Side-chain substitutions in a nanobody directed at an IS110 family transposase

The target is an IS110 family transposase from Burkholderia cenocepacia, possibly a single domain of that protein.

Target sequence: MSQPVFVGIDVAKDSVEVCCSDTSTHAFENTEAEHAKLLRWLRRKTVTLVILEATGGYERACAVALAGAGLPVSVI

The binder is a nanobody (VHH), numbered sequentially along its chain and not by an antibody scheme.

Starting sequence: EVQLQESGGGLVQAGGSLRLSCAASGSIYRFIFMGWYRQAPGKQREVVAVIAINGITAYVDSVKGRFTISRDNAKNTVYLQMNSLKPEDTAVYYCNVFYFGKGIRNEWGKGTLVTVSS

A model of the two together, with the target as the first chain:
Amino acid sequence: MSQPVFVGIDVAKDSVEVCCSDTSTHAFENTEAEHAKLLRWLRRKTVTLVILEATGGYERACAVALAGAGLPVSVI
Amino acid sequence: EVQLQESGGGLVQAGGSLRLSCAASGSIYRFIFMGWYRQAPGKQREVVAVIAINGITAYVDSVKGRFTISRDNAKNTVYLQMNSLKPEDTAVYYCNVFYFGKGIRNEWGKGTLVTVSS
Repeated sequence: MSQPVFVGIDVAKDSVEVCCSDTSTHAFENTEAEHAKLLRWLRRKTVTLVILEATGGYERACAVALAGAGLPVSVI
Repeated sequence: EVQLQESGGGLVQAGGSLRLSCAASGSIYRFIFMGWYRQAPGKQREVVAVIAINGITAYVDSVKGRFTISRDNAKNTVYLQMNSLKPEDTAVYYCNVFYFGKGIRNEWGKGTLVTVSS
């Protein structure tokens, strides 16, 4: 039985911090290779919503990677 | 630091209803998610329902159709309307809130006991 998971992501210049409603957390570097690792980690979950906070552009590559892979991304 | 105050727990007969509230105080953060979790004796804590800042909700299958989560962003308060309660719903109910601060953070409430008698 899978539980629905909401995902919050804080993207800074060099880091991506993730906190999920299933209470799991993880940190990644803010690079293309690390965004791919983040995506693989999230695909193990039943992701219902991903929220990123706009941070003046540092979030853009991560948001594009996740949305391009079909995850339900909202930038706020 | 965010301080969470749960209320609305208690003893109720099967088929009855309760409304849980969780108010966040001492904080100016916007909560991106607010949720209810529960832990029955001898069991692991499980998600019950989560609501996002944009109003999207999700529920564990065992409560769908019986429980409704809602939030009042002006009051930084999350609610859980629990209808058609069953003895299996007996647990300590915790609220949890998620927010952007320095990084992304979450905070737990102290819990409120719900007991459903047959």

The site lies mainly on target strands, which present nonpolar residues such as F6, C19, L49, I51 and I76 alongside the acidic D10, E17 and E53. Loops contribute Q3, P4, S21 and T48. All structures and binding outcomes described here come from computation, not measurement. Each design modifies the template, meaning the best binder so far, and is compared with it.

1. The first design changes F to A at position 33 (CDR1), T to D at 57 (CDR2) and F to M at 100 (CDR3). Binder F33 covers target F6, V7, G8 and I51, T57 grazes F6, and F100 lies against target I9, D10, I51, L52, E53 and I76. Predicted affinity is much lower. A33 retains only target F6, M100 only E53, and D57 has no stable partner. Lost aromatic packing is a likely cause, although the substitutions cannot be separated.

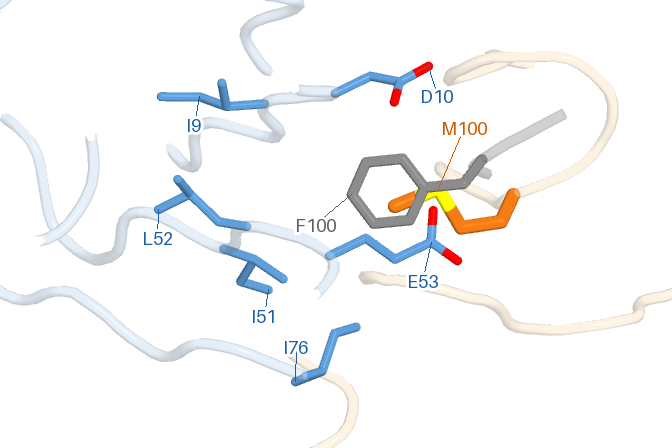
F to M at position 100 beside target I9, D10, I51 and E53, with the old side chain gray, the new one orange and target residues blue. Dashes in these pictures mark polar contacts in a single prediction; the discussion ignores those that don't recur across predictions.

2. Next come V to S at position 50 (CDR2), which rests on target F6, and F to R at 100, where the ring spans the patch around target I9 and I51. The modelled interaction gets far weaker. S50 only brushes F6, while R100 forms salt bridges with target D10 and E53. The pose shifts, and binder Y37 loses its hydrogen bond to the target S21 backbone. Charge pairing apparently fails to repay these losses.

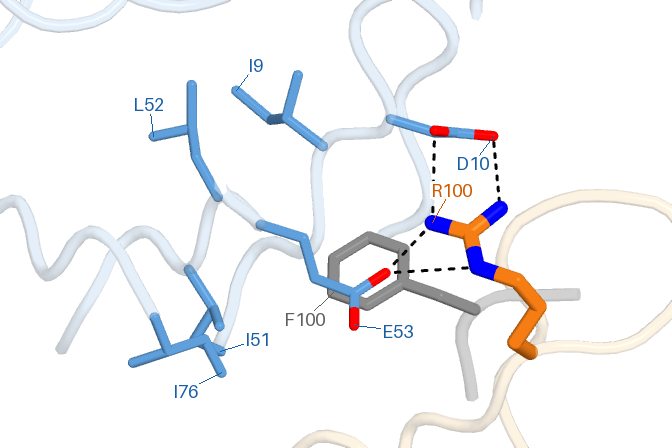
F to R at position 100, with target D10, I51 and E53.

3. This design combines R to M at position 30 (CDR1) with I to F at 51 and A to I at 52 (both CDR2). Of the original residues, only A52 holds a steady contact, with target F6. The design falls far behind in the prediction. M30 reaches target I76, F51 finds no partner, and I52 stays on F6, while binder F33 moves from target V7 and I51 toward C19 and S21. Crowding at 52 is one possible explanation.

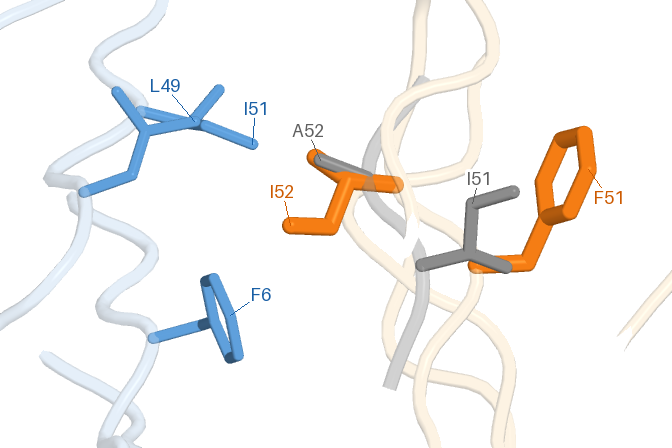
A to I at position 52 and I to F at 51, near target F6, L49 and I51.

4. The substitutions are A to F at position 52, beside target F6, and G to P at 103 (CDR3), whose backbone hydrogen-bonds to target D10. Predicted affinity is about the same, and the template stays. In a shifted pose, F52 meets target V7 and I51, which binder F33 gives up. Proline lacks an amide hydrogen and the bond to D10 disappears, but binder R30 gains a salt bridge there. Gains and losses may cancel.

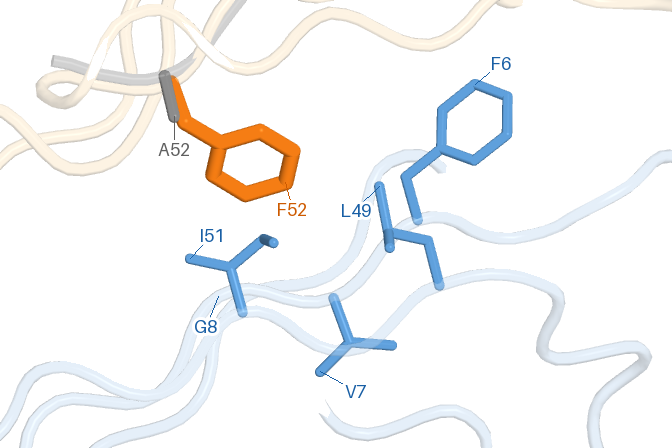
A to F at position 52 with target F6, V7 and I51, the old binder laid onto the new pose.

5. A single substitution, F to R at position 98 (CDR3), replaces a ring that lies over target C19, C20 and S21. This design is predicted to bind more tightly and becomes the template. R98 keeps only C19, with no salt bridge, while binder F33 leaves target I51 and gains C19 and C20. A flexible side chain may give F33 room to settle there, though the contacts do not establish this.

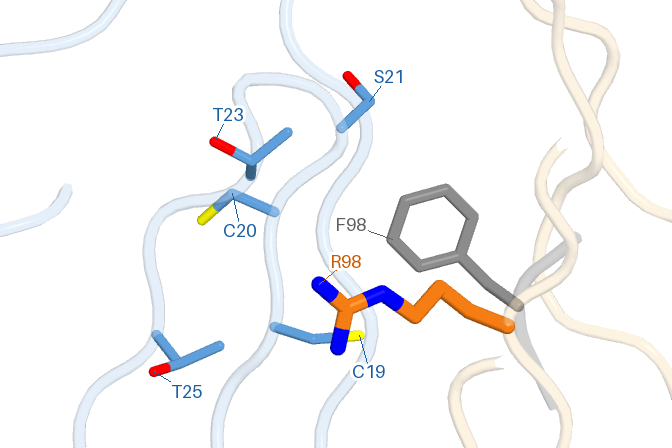
F to R at position 98, with target C19, C20 and S21.

6. Within CDR2, I to S at position 53 is paired with I to E at 56. The two isoleucines touch target I76 and F6, respectively. The modelled interaction gets stronger, so both substitutions are carried forward. S53 just reaches target I51, E56 still leans on F6, and binder V60 picks up target Q3. Polar residues may suit these positions if they are partly exposed to water, but neither can be credited alone.

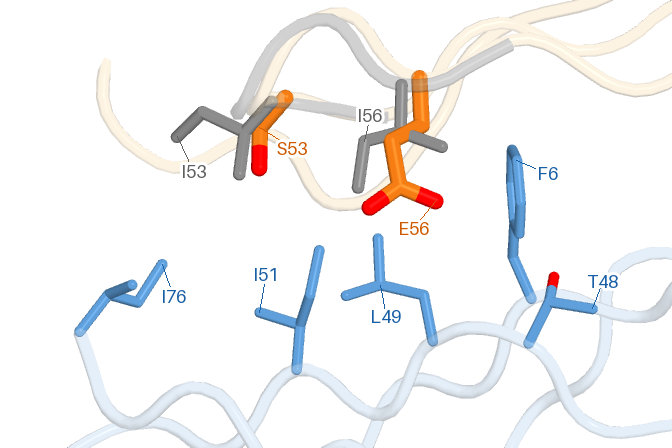
I to E at position 56 and I to S at 53, with target F6, I51 and I76.

7. The substitution Y to S at position 29 (CDR1) removes a ring that has no lasting contact with the target. The prediction is essentially unchanged, and the template is retained. S29 likewise has no partner, which probably explains the indifference. Binder E56 loses its contact with target F6 at no evident cost.

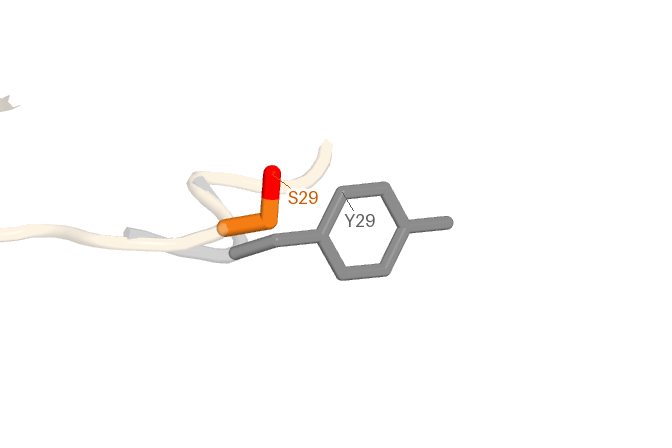
Y to S at position 29, with no target residue close enough to be drawn.

8. This design makes F to R at position 33, A to V at 58 (CDR2) and I to R at 104 (CDR3). Binder F33 now covers target F6, C19, C20 and S21, A58 meets P4 and F6, and I104 lies along I9, D10 and E17 to C19. Predicted affinity is far lower. No reliable binding arrangement emerges, so new contacts cannot be read. Introducing charges into closely packed nonpolar positions is a plausible cause.

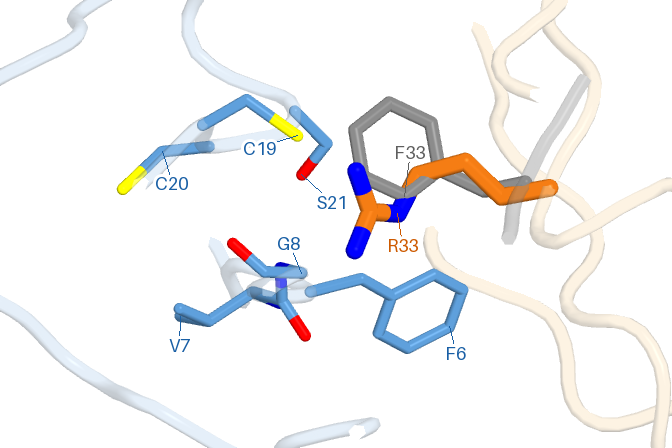
F to R at position 33 near target F6, C19, C20 and S21, the variant laid onto the earlier design's pose.

9. With T to V at position 57, a residue that only skims target F6 trades its hydroxyl for a methyl group. The design comes out level in the prediction and is not adopted. V57 is just as marginal to F6, so the added nonpolar surface probably has little to bury itself against.

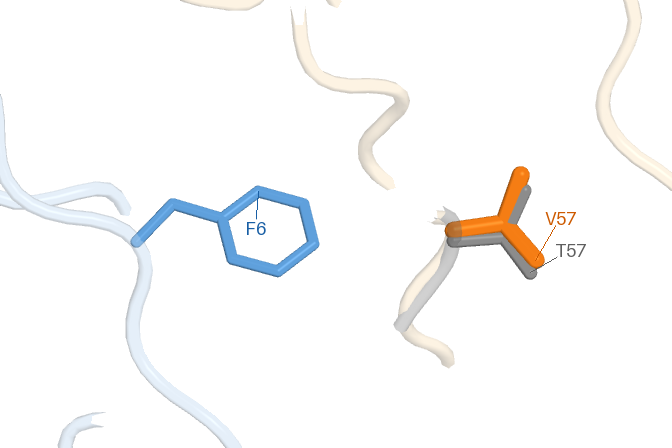
T to V at position 57, beside target F6.

10. Here F to V at position 33 accompanies I to R at 104. The original side chains share target C19, with F33 extending to target F6 and I104 to I9, D10 and E17. The design is predicted to bind much more weakly. Again the complex cannot be modelled with confidence. R104 is common to this design and design 8, which casts suspicion on it despite the nearby acids, but both also lose the ring at 33.

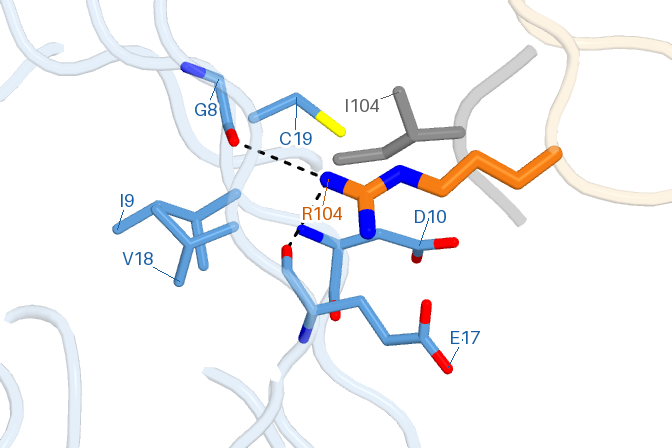
I to R at position 104, with target I9, D10, E17 and C19.

11. The substitutions are S to V at position 53, F to L at 100 and I to L at 104. Binder S53 grazes target I51, F100 covers the patch from I9 to I76, and I104 bridges I9 and C19. The modelled interaction gets weaker. V53 engages target I51 and I76, but L100 keeps only D10 and E53, and L104 loses I9. Nonpolar character alone seems insufficient, with leucine probably too small to replace the ring.

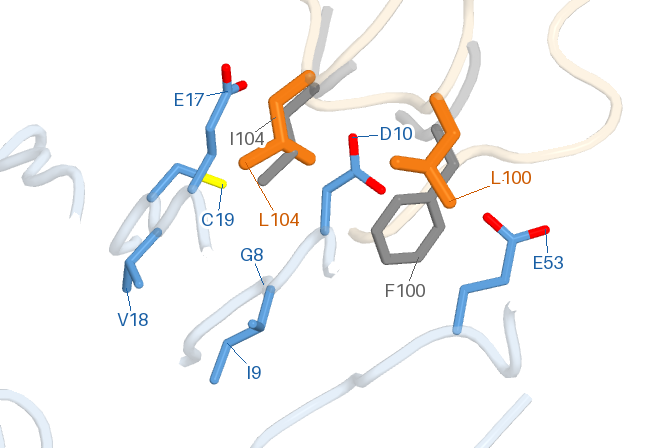
I to L at position 104 and F to L at 100, with target I9, D10, C19 and E53.

12. The substitution T to Y at position 57 places a large ring where threonine has only a glancing contact with target F6. Predicted affinity hardly moves, so the template stands. Y57 engages F6 no better, and binder E56 slips off it. As with valine, the likely reason is that this side chain points mostly away from the target.

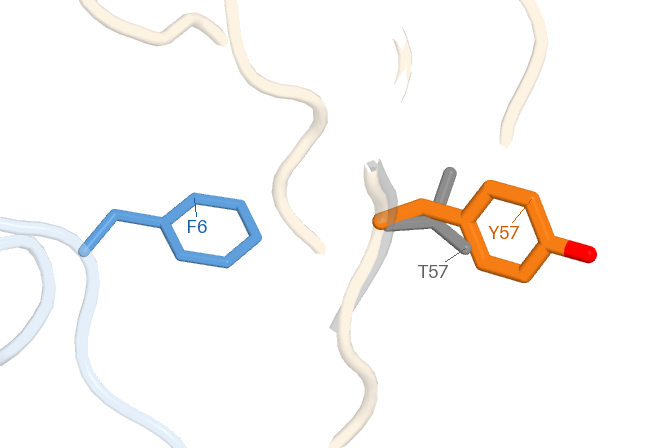
T to Y at position 57, beside target F6.

13. This design carries I to E at position 51 and E to D at 56. Binder I51 is at the fringe of target F6, while E56 rests against it. The modelled interaction is about as strong as before, and neither substitution is kept. E51 and D56 reproduce the earlier contacts, suggesting that the interface depends little on nonpolar character at 51 or length at 56.

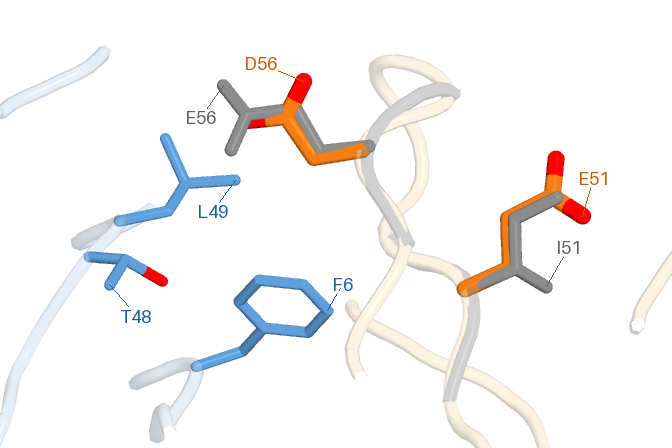
E to D at position 56 and I to E at 51, with target F6, T48 and L49.

14. In CDR3, R to W at position 98 joins G to L at 103. Binder R98 contacts target C19, and G103 lightly touches D10 and E17. The design comes out far behind in the prediction. W98 adds target T25 and L103 settles against E17, but binder F100 loses target L52 and I76. Extra bulk, or the loss of glycine's flexibility, may displace the loop that positions F100.

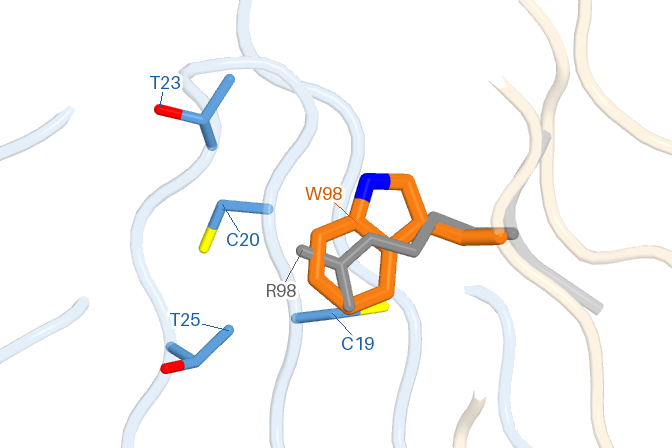
R to W at position 98, with target C19, T23 and T25.

15. The lone substitution A to M at position 52 lengthens a side chain that sits against target F6. Predicted affinity is much lower. M52 reaches target L49 and I51 as well as F6, but binder I32 loses its hold on target I51. Space here is probably tight: isoleucine also appears in a much weaker prediction, and phenylalanine is accommodated only in a shifted pose.

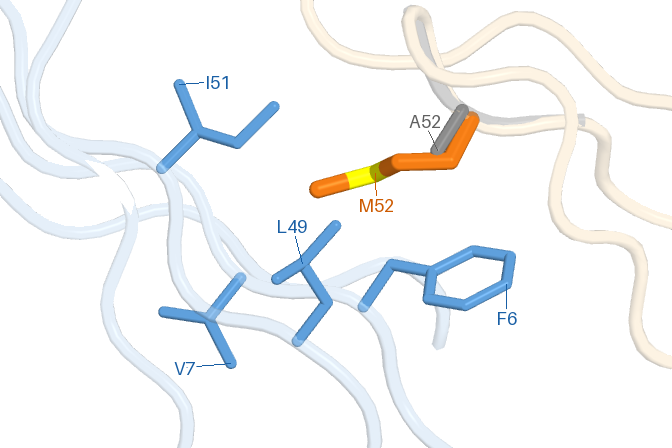
A to M at position 52, with target F6, L49 and I51.

16. This design introduces F to M at position 31 (CDR1), A to L at 58 and G to S at 101 (CDR3). Only A58 has steady partners, target P4 and F6. It is predicted to bind more tightly and becomes the template. L58 adds target V5, M31 grazes I76, binder R30 gains I76, and S101 stays clear of the target. Fuller packing at 58 or around I76 may be responsible, but no design isolates either.

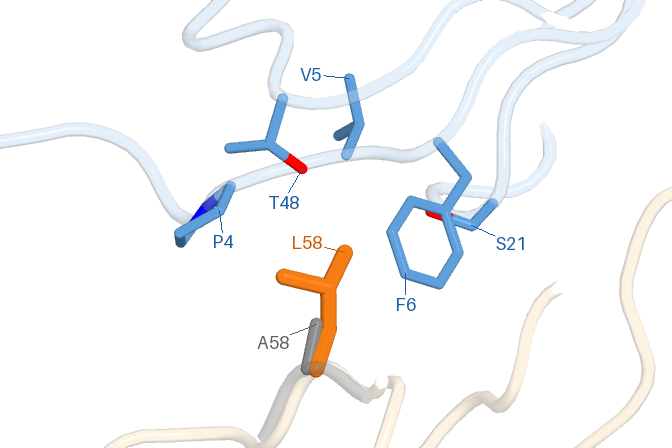
A to L at position 58, with target P4, V5 and F6.

Design 16 is the best overall, with a confidently modelled interface and a predicted affinity far above that of the starting nanobody. It carries M31, S53, E56, L58, R98 and S101.

Final sequence: EVQLQESGGGLVQAGGSLRLSCAASGSIYRMIFMGWYRQAPGKQREVVAVIASNGETLYVDSVKGRFTISRDNAKNTVYLQMNSLKPEDTAVYYCNVRYFSKGIRNEWGKGTLVTVSS

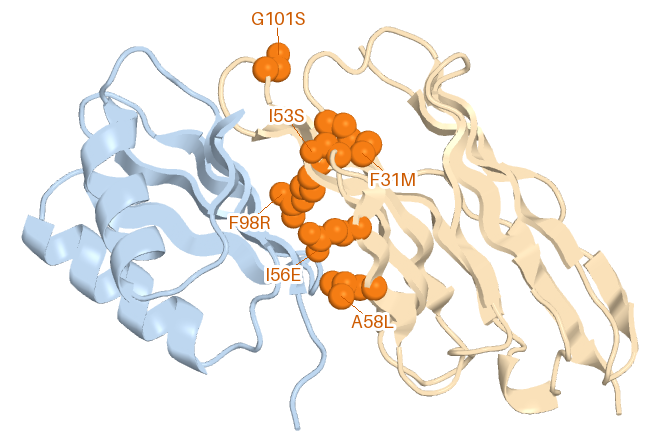
The final complex, with the target pale blue, the binder pale orange and side chains that differ from the start as orange spheres.

The predictions favor a binder that covers the target's strands with well-fitted nonpolar side chains. Phenylalanine at 33 spans target F6 and C19 to S21, phenylalanine at 100 covers I9, I51 to E53 and I76, and isoleucine at 104 links I9 to C19. Every design replacing one of these falls behind in the prediction, although always with other substitutions present. Binder I32, V50 and W108 add packing, and Y37 hydrogen-bonds to the target S21 backbone.

Around target F6, the predictions favor a small alanine at 52 and a design with leucine at 58. They prefer arginine to phenylalanine at 98, and the polar pair at 53 and 56 to isoleucines, while 29 and 57 tolerate the changes tried singly. They argue against methionine at 52, combined bulk at 98 and 103, and trading the packing at 100 or 104 for arginine, even with acidic target residues close by.